The target is a YbaB/EbfC family DNA-binding protein from Micromonosporaceae.

Target sequence: MSTSWHEEIERAYAELERSQEAIAQVQRDMSDRRVTVTAPNRALVVVVDASGTVVDITFPTRAYRSMAGPELGALLIETIAEARQRATDELASMFSALLPDSMPIADLINGTTDIDQMINEGMRLIRDQPGPPSTGRG

Starting binder sequence: SGNLTPAEEAVKQANLKRFRALLKIQLKKFNSVAAKIKAQDKKVKKDKADGDDAAFRKDSAQLTLLQVNFFILLAQILKTKRMIARIEAV

Modelled complex:
Amino acid sequence: MSTSWHEEIERAYAELERSQEAIAQVQRDMSDRRVTVTAPNRALVVVVDASGTVVDITFPTRAYRSMAGPELGALLIETIAEARQRATDELASMFSALLPDSMPIADLINGTTDIDQMINEGMRLIRDQPGPPSTGRG
Amino acid sequence: SGNLTPAEEAVKQANLKRFRALLKIQLKKFNSVAAKIKAQDKKVKKDKADGDDAAFRKDSAQLTLLQVNFFILLAQILKTKRMIARIEAV
């Protein structure tokens, strides 16, 4: 039975194509992704994009009219924070299948892990991956 | 024996050359994005210390986008290195 190098090369190319499509799908999902969070009693709705930027705030009911200004402000802050947290969690979920578990993506995006530690772990993963050493050194 | 014909060896070497060139580009971009992340992180920390909420939100959103680019490049590099290793083993 031929387990020829042609079959190994074809399998490798098919795997690469699947990986590139998975990464491209993540990039497309990011540009169109919206996260919507609705406050209790539908008092307000917050929409953020994938980066956590607030793109819309609406008041679908009159529930906000019975709230004092400071209470409404606090609800807005809480709802925006929840929307941003969900956006972060969705980004982390998209990468969870593409990267080793040693890269704590959600914690890194949330700012609960040191940026230098993130970069150093990325460099370690690249160094430890079987394959050529850095070829940029010539 | 598993020996490649001259035509097969030429294809293997052409593919290796292409993927090694790609890896070099990916590593250059990775290092560039890592440097941008470090710089952006300092901006975010300064914005917070200054109490500049508008700048903090804007600069934090940019940091998130840079981190996404970092993760994309890292995933690409790991897979490109794996591909090269598989082709070399053939």

Nothing here was measured: all structures and binding effects are computational predictions.

The first candidate changed the binder's lysine 24 to glutamine, at a first-helix position with no lasting contact with the target. Binding-wise, the variant was predicted to be essentially unchanged. Gln24 only grazed the target's Thr135, probably too little to matter, and the starting design remained the running best.

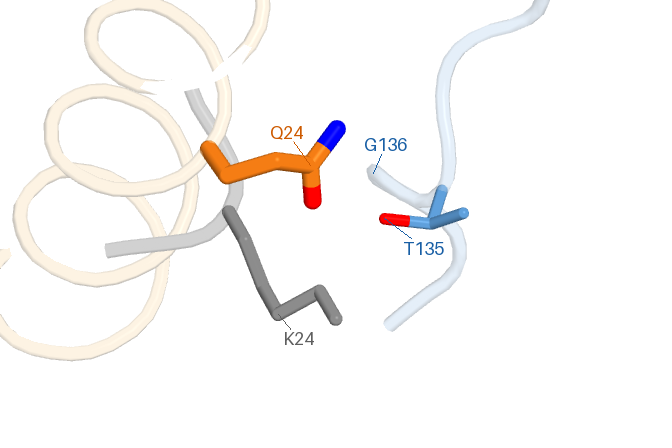
Lysine 24 to glutamine near target Thr135 and Gly136, with the old side chain gray, the new one orange and target residues blue. The close-ups each come from a single predicted structure, whose polar contacts are dashed; the description keeps to bonds found in a majority of the models.

The next candidate combined glutamate 8 to valine, lysine 81 to tyrosine and methionine 83 to valine. Glu8 had touched the target's Trp5 and His6, Met83 its Ala12 and Leu16, and Lys81 had hydrogen-bonded to the target backbone at Ile126, Gln129 and Pro132. Following these substitutions, predicted binding was about the same. Val83 kept both partners, Val8 kept Trp5, and Tyr81 rested on Gln129 without the hydrogen bonds. Those bonds may have contributed little, unless another substitution masked their loss. The candidate was not adopted.

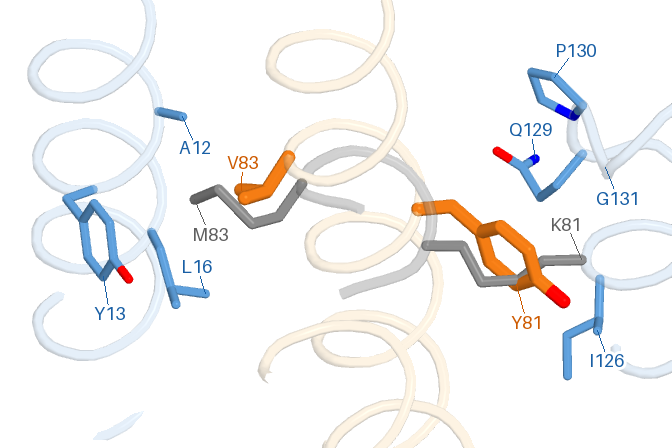
Lysine 81 to tyrosine and methionine 83 to valine, with target Ala12, Leu16, Ile126 and Gln129.

Leucine 23 to isoleucine, isoleucine 77 to leucine and methionine 83 to isoleucine came together. The original residues lay against the target's Pro132, Ile126, and Ala12 and Leu16, respectively. Following these substitutions, the binder was expected to bind about as strongly as before. Each replacement kept the same partners, suggesting that these nonpolar contacts tolerated small changes in shape. The starting design stayed in place.

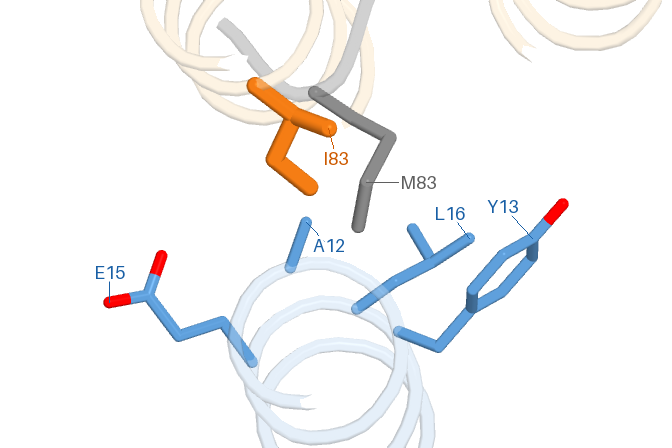
Methionine 83 to isoleucine beside target Ala12, Tyr13, Glu15 and Leu16.

Another candidate carried glutamate 8 to leucine, leucine 65 to arginine and valine 90 to glutamate. Glu8 had met the target's Trp5 and His6, Leu65 its Ser51, and Val90 its Trp5 and Glu8. Binding-wise, this variant was impaired in the prediction and was dropped. Leu8 added contact with target Ser2, but Arg65 scarcely reached Met30, and Glu90 retained only Trp5. A charge beside the nonpolar Met30, or an acid near the target's Glu8, could have been responsible, though neither was tested alone.

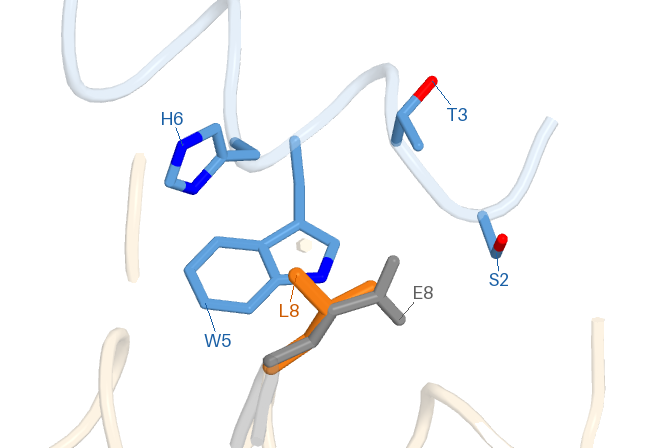
Glutamate 8 to leucine near target Ser2, Trp5 and His6, with the old binder overlaid on the new pose.

Lysine 24 to valine returned to a binder position that had no persistent partner. Following this substitution, computed binding was effectively unaltered. Val24 also stayed clear of the target, so the position appeared to lie outside the working interface. Lysine was retained.

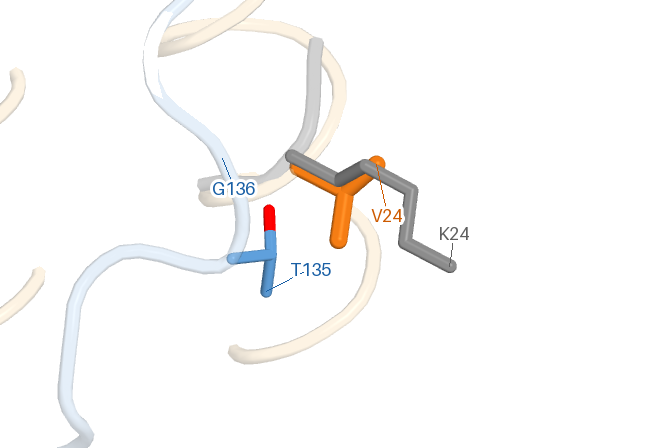
Lysine 24 to valine, shown with target Thr135 and Gly136.

Leucine 23 to methionine replaced a side chain that leaned on the target's Pro132. Following the substitution, the binder was predicted to hold the target about as strongly as before. Met23 made no sustained contact, which suggested that this touch on the target's terminal loop was dispensable. The running best did not change.

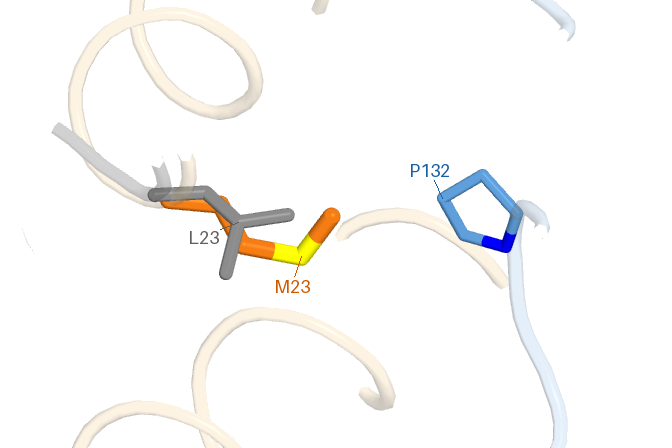
Leucine 23 to methionine near target Pro132.

Leucine 27 to isoleucine altered a residue lying against the target's Ile126. Binding-wise, the modelled variant was much the same and was not kept. Ile27 preserved the contact, as might be expected of an equally large hydrophobic residue. The binder's Leu78 lost Ile126 and its Lys81 lost the hydrogen bond to Gln129, at no evident cost.

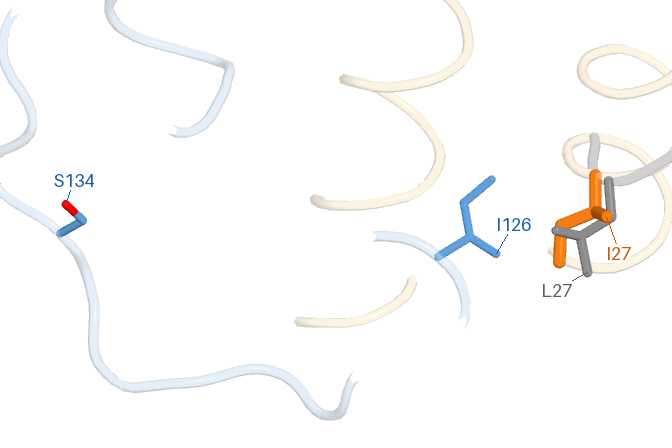
Leucine 27 to isoleucine beside target Ile126 and Ser134.

Arginine 82 to proline, late in the binder's second helix, replaced a residue that formed a salt bridge with the target's Glu15. Following this substitution, predicted binding was enhanced, and the candidate became the running best. Pro82 settled against target Pro130, which the binder's Lys81 now reached too. Proline usually disturbs a helix, but here its compact ring may have fitted the target's loop well enough to outweigh the lost salt bridge. Later candidates were built on this design.

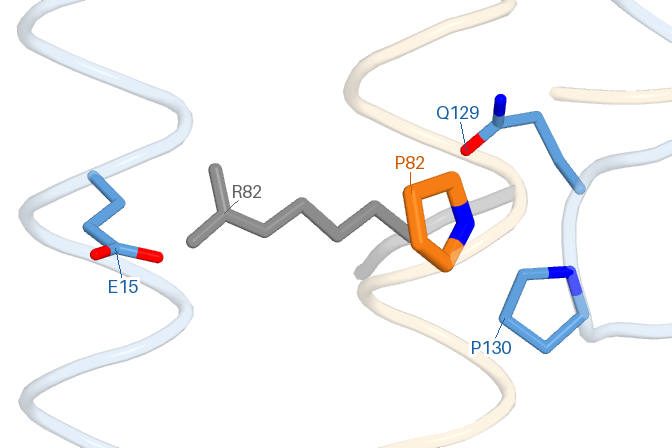
Arginine 82 to proline, with target Glu15, Gln129 and Pro130.

Phenylalanine 30 to tyrosine added a hydroxyl to a ring resting on the target's Gly122, Met123 and Ile126. Following the substitution, the binder was computed to bind roughly as strongly as the running best. Tyr30 stayed on Gly122 and Ile126 and hydrogen-bonded to the backbone at Ile119 and Met123. Such bonds may only have repaid the cost of taking polar groups out of water. Phenylalanine stayed.

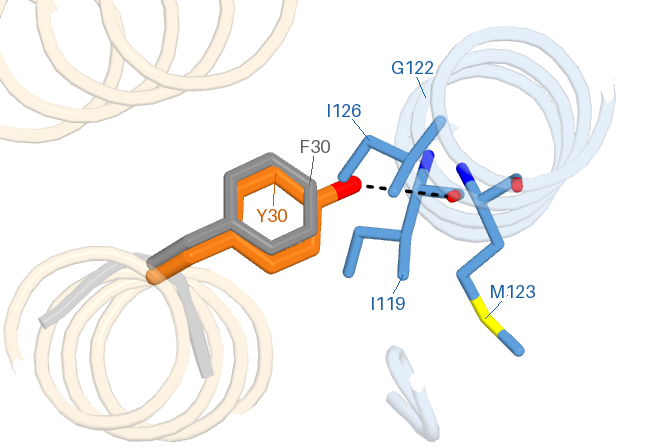
Phenylalanine 30 to tyrosine against target Ile119, Gly122, Met123 and Ile126.

The next candidate joined asparagine 31 to glutamine, threonine 64 to serine and isoleucine 72 to asparagine. Asn31 had brushed the target's Met123, Thr64 had sat against its Ser51, and Ile72 had contacted its Ile23, Gln27 and Phe95. Binding-wise, the variant was predicted to be impaired, and it was set aside. Gln31 and Ser64 made only glancing contacts, while Asn72 lost Gln27 and left a polar amide against Ile23 and Phe95. That mismatch was a plausible cause, although it could not be separated from the other changes.

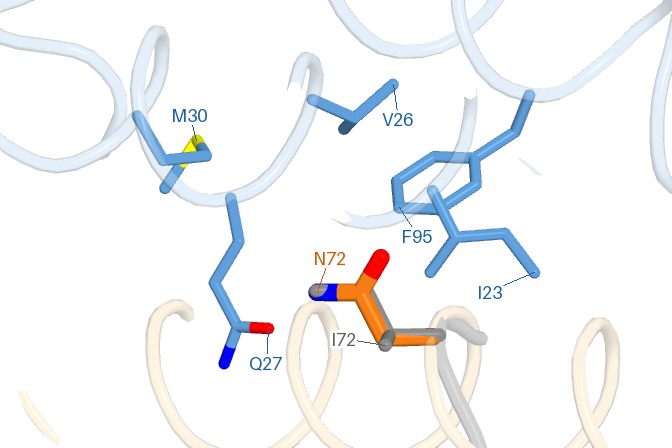
Isoleucine 72 to asparagine among target Ile23, Gln27, Met30 and Phe95.

Phenylalanine 19 to tyrosine modified a ring in contact with the target's Tyr13 and Leu16. Following this substitution, expected binding was largely unaltered. Tyr19 kept both partners and formed no hydrogen bond to the target, so the hydroxyl seemed merely tolerated. The running best stood.

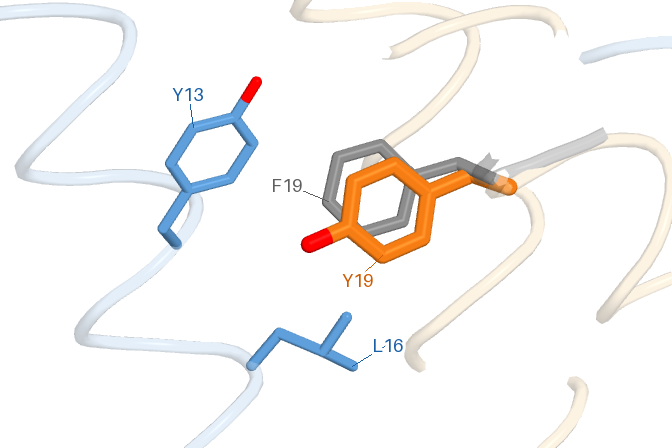
Phenylalanine 19 to tyrosine beside target Tyr13 and Leu16.

Phenylalanine 70 to methionine replaced a ring that covered the target's Met118 and Ile119. Following the substitution, the binder was modelled as binding about as strongly as before. Met70 held on to Met118 alone, suggesting that a flexible nonpolar chain could stand in for the ring. The substitution was not carried forward.

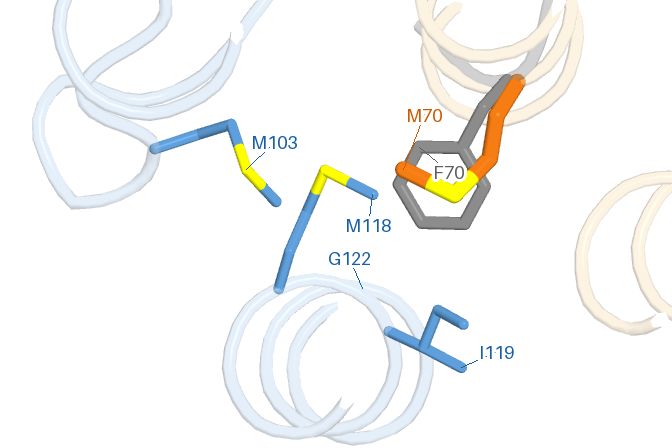
Phenylalanine 70 to methionine near target Met103, Met118 and Ile119.

Asparagine 15 to glutamine, proline 82 to leucine and valine 90 to aspartate formed one candidate. Asn15 had just reached the target's Ile9, Pro82 had rested on its Pro130, and Val90 on its Trp5 and Glu8. Binding-wise, this variant was severely impaired in the prediction and was discarded. Gln15 made fuller contact with Ile9, but Leu82 only skimmed Gln129 and Pro130, and Asp90 left Trp5 and sat near the like-charged target Glu8. Undoing the proline's fit and introducing repulsion may both have contributed.

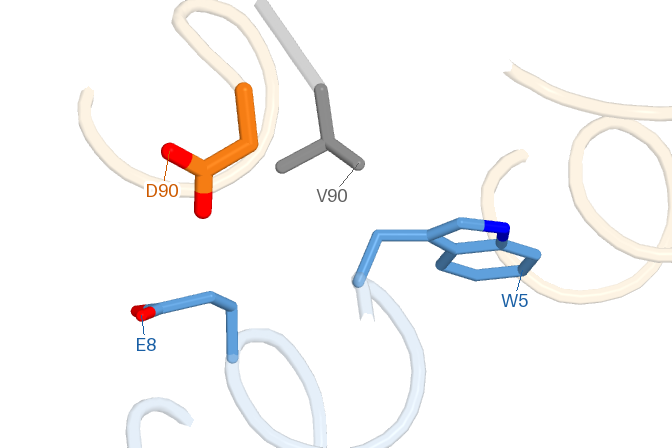
Valine 90 to aspartate near target Trp5 and Glu8.

Another candidate comprised leucine 4 to phenylalanine, arginine 18 to lysine and phenylalanine 70 to arginine. Leu4 had touched the target's Trp5, Arg18 had grazed its Tyr13, and Phe70 had lain over its Met118 and Ile119. Following these substitutions, predicted binding was sharply reduced, so none was kept. The binder shifted on the target. Phe4 remained on Trp5, Lys18 had no stable partner, and Arg70 touched Met118 and hydrogen-bonded to the Leu108 backbone. Since methionine had been tolerated at position 70, charge in this hydrophobic patch was a likelier problem than loss of the ring, though the other substitutions could share the blame.

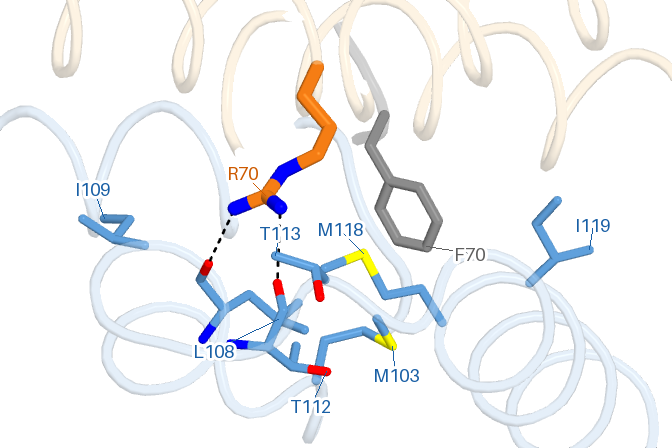
Phenylalanine 70 to arginine among target Leu108, Ile109, Met118 and Ile119.

Phenylalanine 30 to leucine was combined with alanine 75 to methionine and isoleucine 77 to methionine. Phe30 had spanned the target's Gly122, Met123 and Ile126, while Ala75 had touched its Ile23 and Ile77 its Ile126. Following these substitutions, the binder was expected to bind far more weakly, and the running best was retained. Leu30 kept only Met123, Met77 stayed on Ile126, and Met75 extended to Phe95, Leu98 and Leu99. The added contacts did not explain the result. Crowding at position 75 or loss of the broad ring at 30 might have, but neither was isolated.

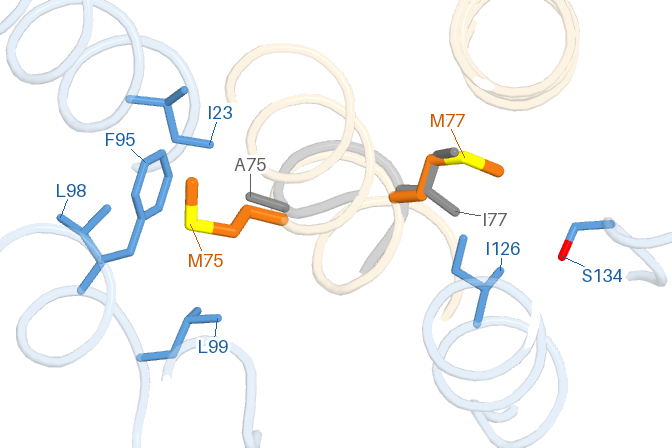
Alanine 75 to methionine and isoleucine 77 to methionine, with target Ile23, Phe95, Leu98, Leu99 and Ile126.

Valine 11 to glutamate, phenylalanine 19 to tyrosine and alanine 61 to valine were made together. Val11 had contacted the target's Trp5, Phe19 its Tyr13 and Leu16, and Ala61 had only brushed its Ser51 and Thr53. Binding-wise, the variant was predicted to be improved, and it became the running best. The binder took up a shifted pose in which Val61 nestled against target Met30, Ser51 and Leu91, Glu11 hydrogen-bonded to Ser2, and Tyr19 moved to Ile9. The binder's Arg18 gained a salt bridge with target Glu10, while its Leu4 and Glu8 left Trp5. Tyr19 alone had been neutral, so the gain probably involved Val61's hydrophobic fit, Glu11's hydrogen bond, or the combination.

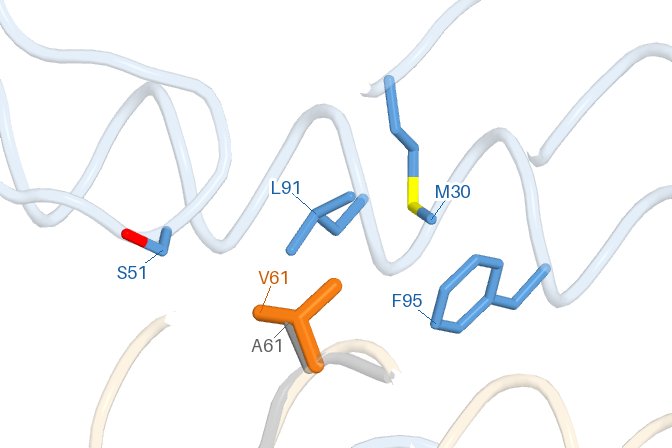
Alanine 61 to valine among target Met30, Ser51, Leu91 and Phe95, with the old binder overlaid on the new pose.

That candidate was the best overall, differing from the start by Glu11, Tyr19, Val61 and Pro82. Its predicted binding was far better than the starting design's, and its interface was modelled with confidence.

Final binder sequence: SGNLTPAEEAEKQANLKRYRALLKIQLKKFNSVAAKIKAQDKKVKKDKADGDDAAFRKDSVQLTLLQVNFFILLAQILKTKPMIARIEAV

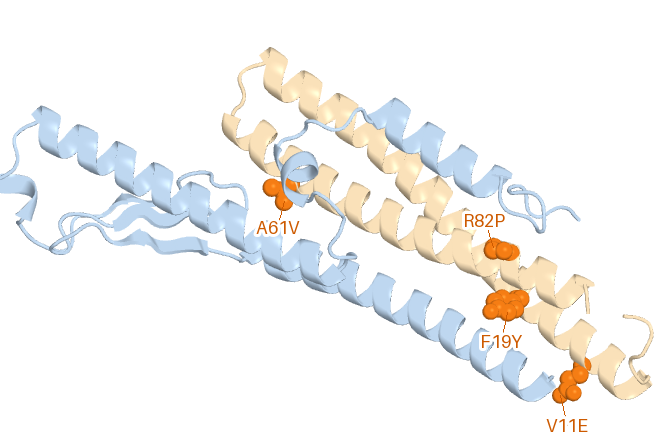
The final complex, with the target pale blue, the binder pale orange and side chains that differ from the start as orange spheres.

Overall, the predictions favored a largely hydrophobic face on the binder's second helix, supported by the first. In the final model, binder Val61, Leu65, Val68 and Ile72 together covered target Ile23, Val26, Met30, Leu91, Phe95, Leu98 and Leu99. Binder Ile37, Phe70 and Phe71 met the patch around target Met118, and Phe30, Leu74, Ile77 and Leu78 gathered around Ile126. Many of these positions were never varied, so their importance rested on contacts alone.

Among the tested binder positions, the predictions favored an aromatic ring at 30, a nonpolar side chain at 70 and, most directly, proline at 82 against the target's Pro130. Valine at 61 and glutamate at 11 were favored as part of a combination. Positions 23, 24, 27, 77 and 83 accepted modest changes without benefit.

The features to avoid all came from combined substitutions and remained suspects: arginine at binder position 65 or 70, asparagine at 72, leucine at 30 or 82, a bulky residue at 75, and an acid at 90 near the target's Glu8. On this target, predicted binding seemed to reward well-fitted nonpolar side chains more than simply adding contacts or hydrogen bonds.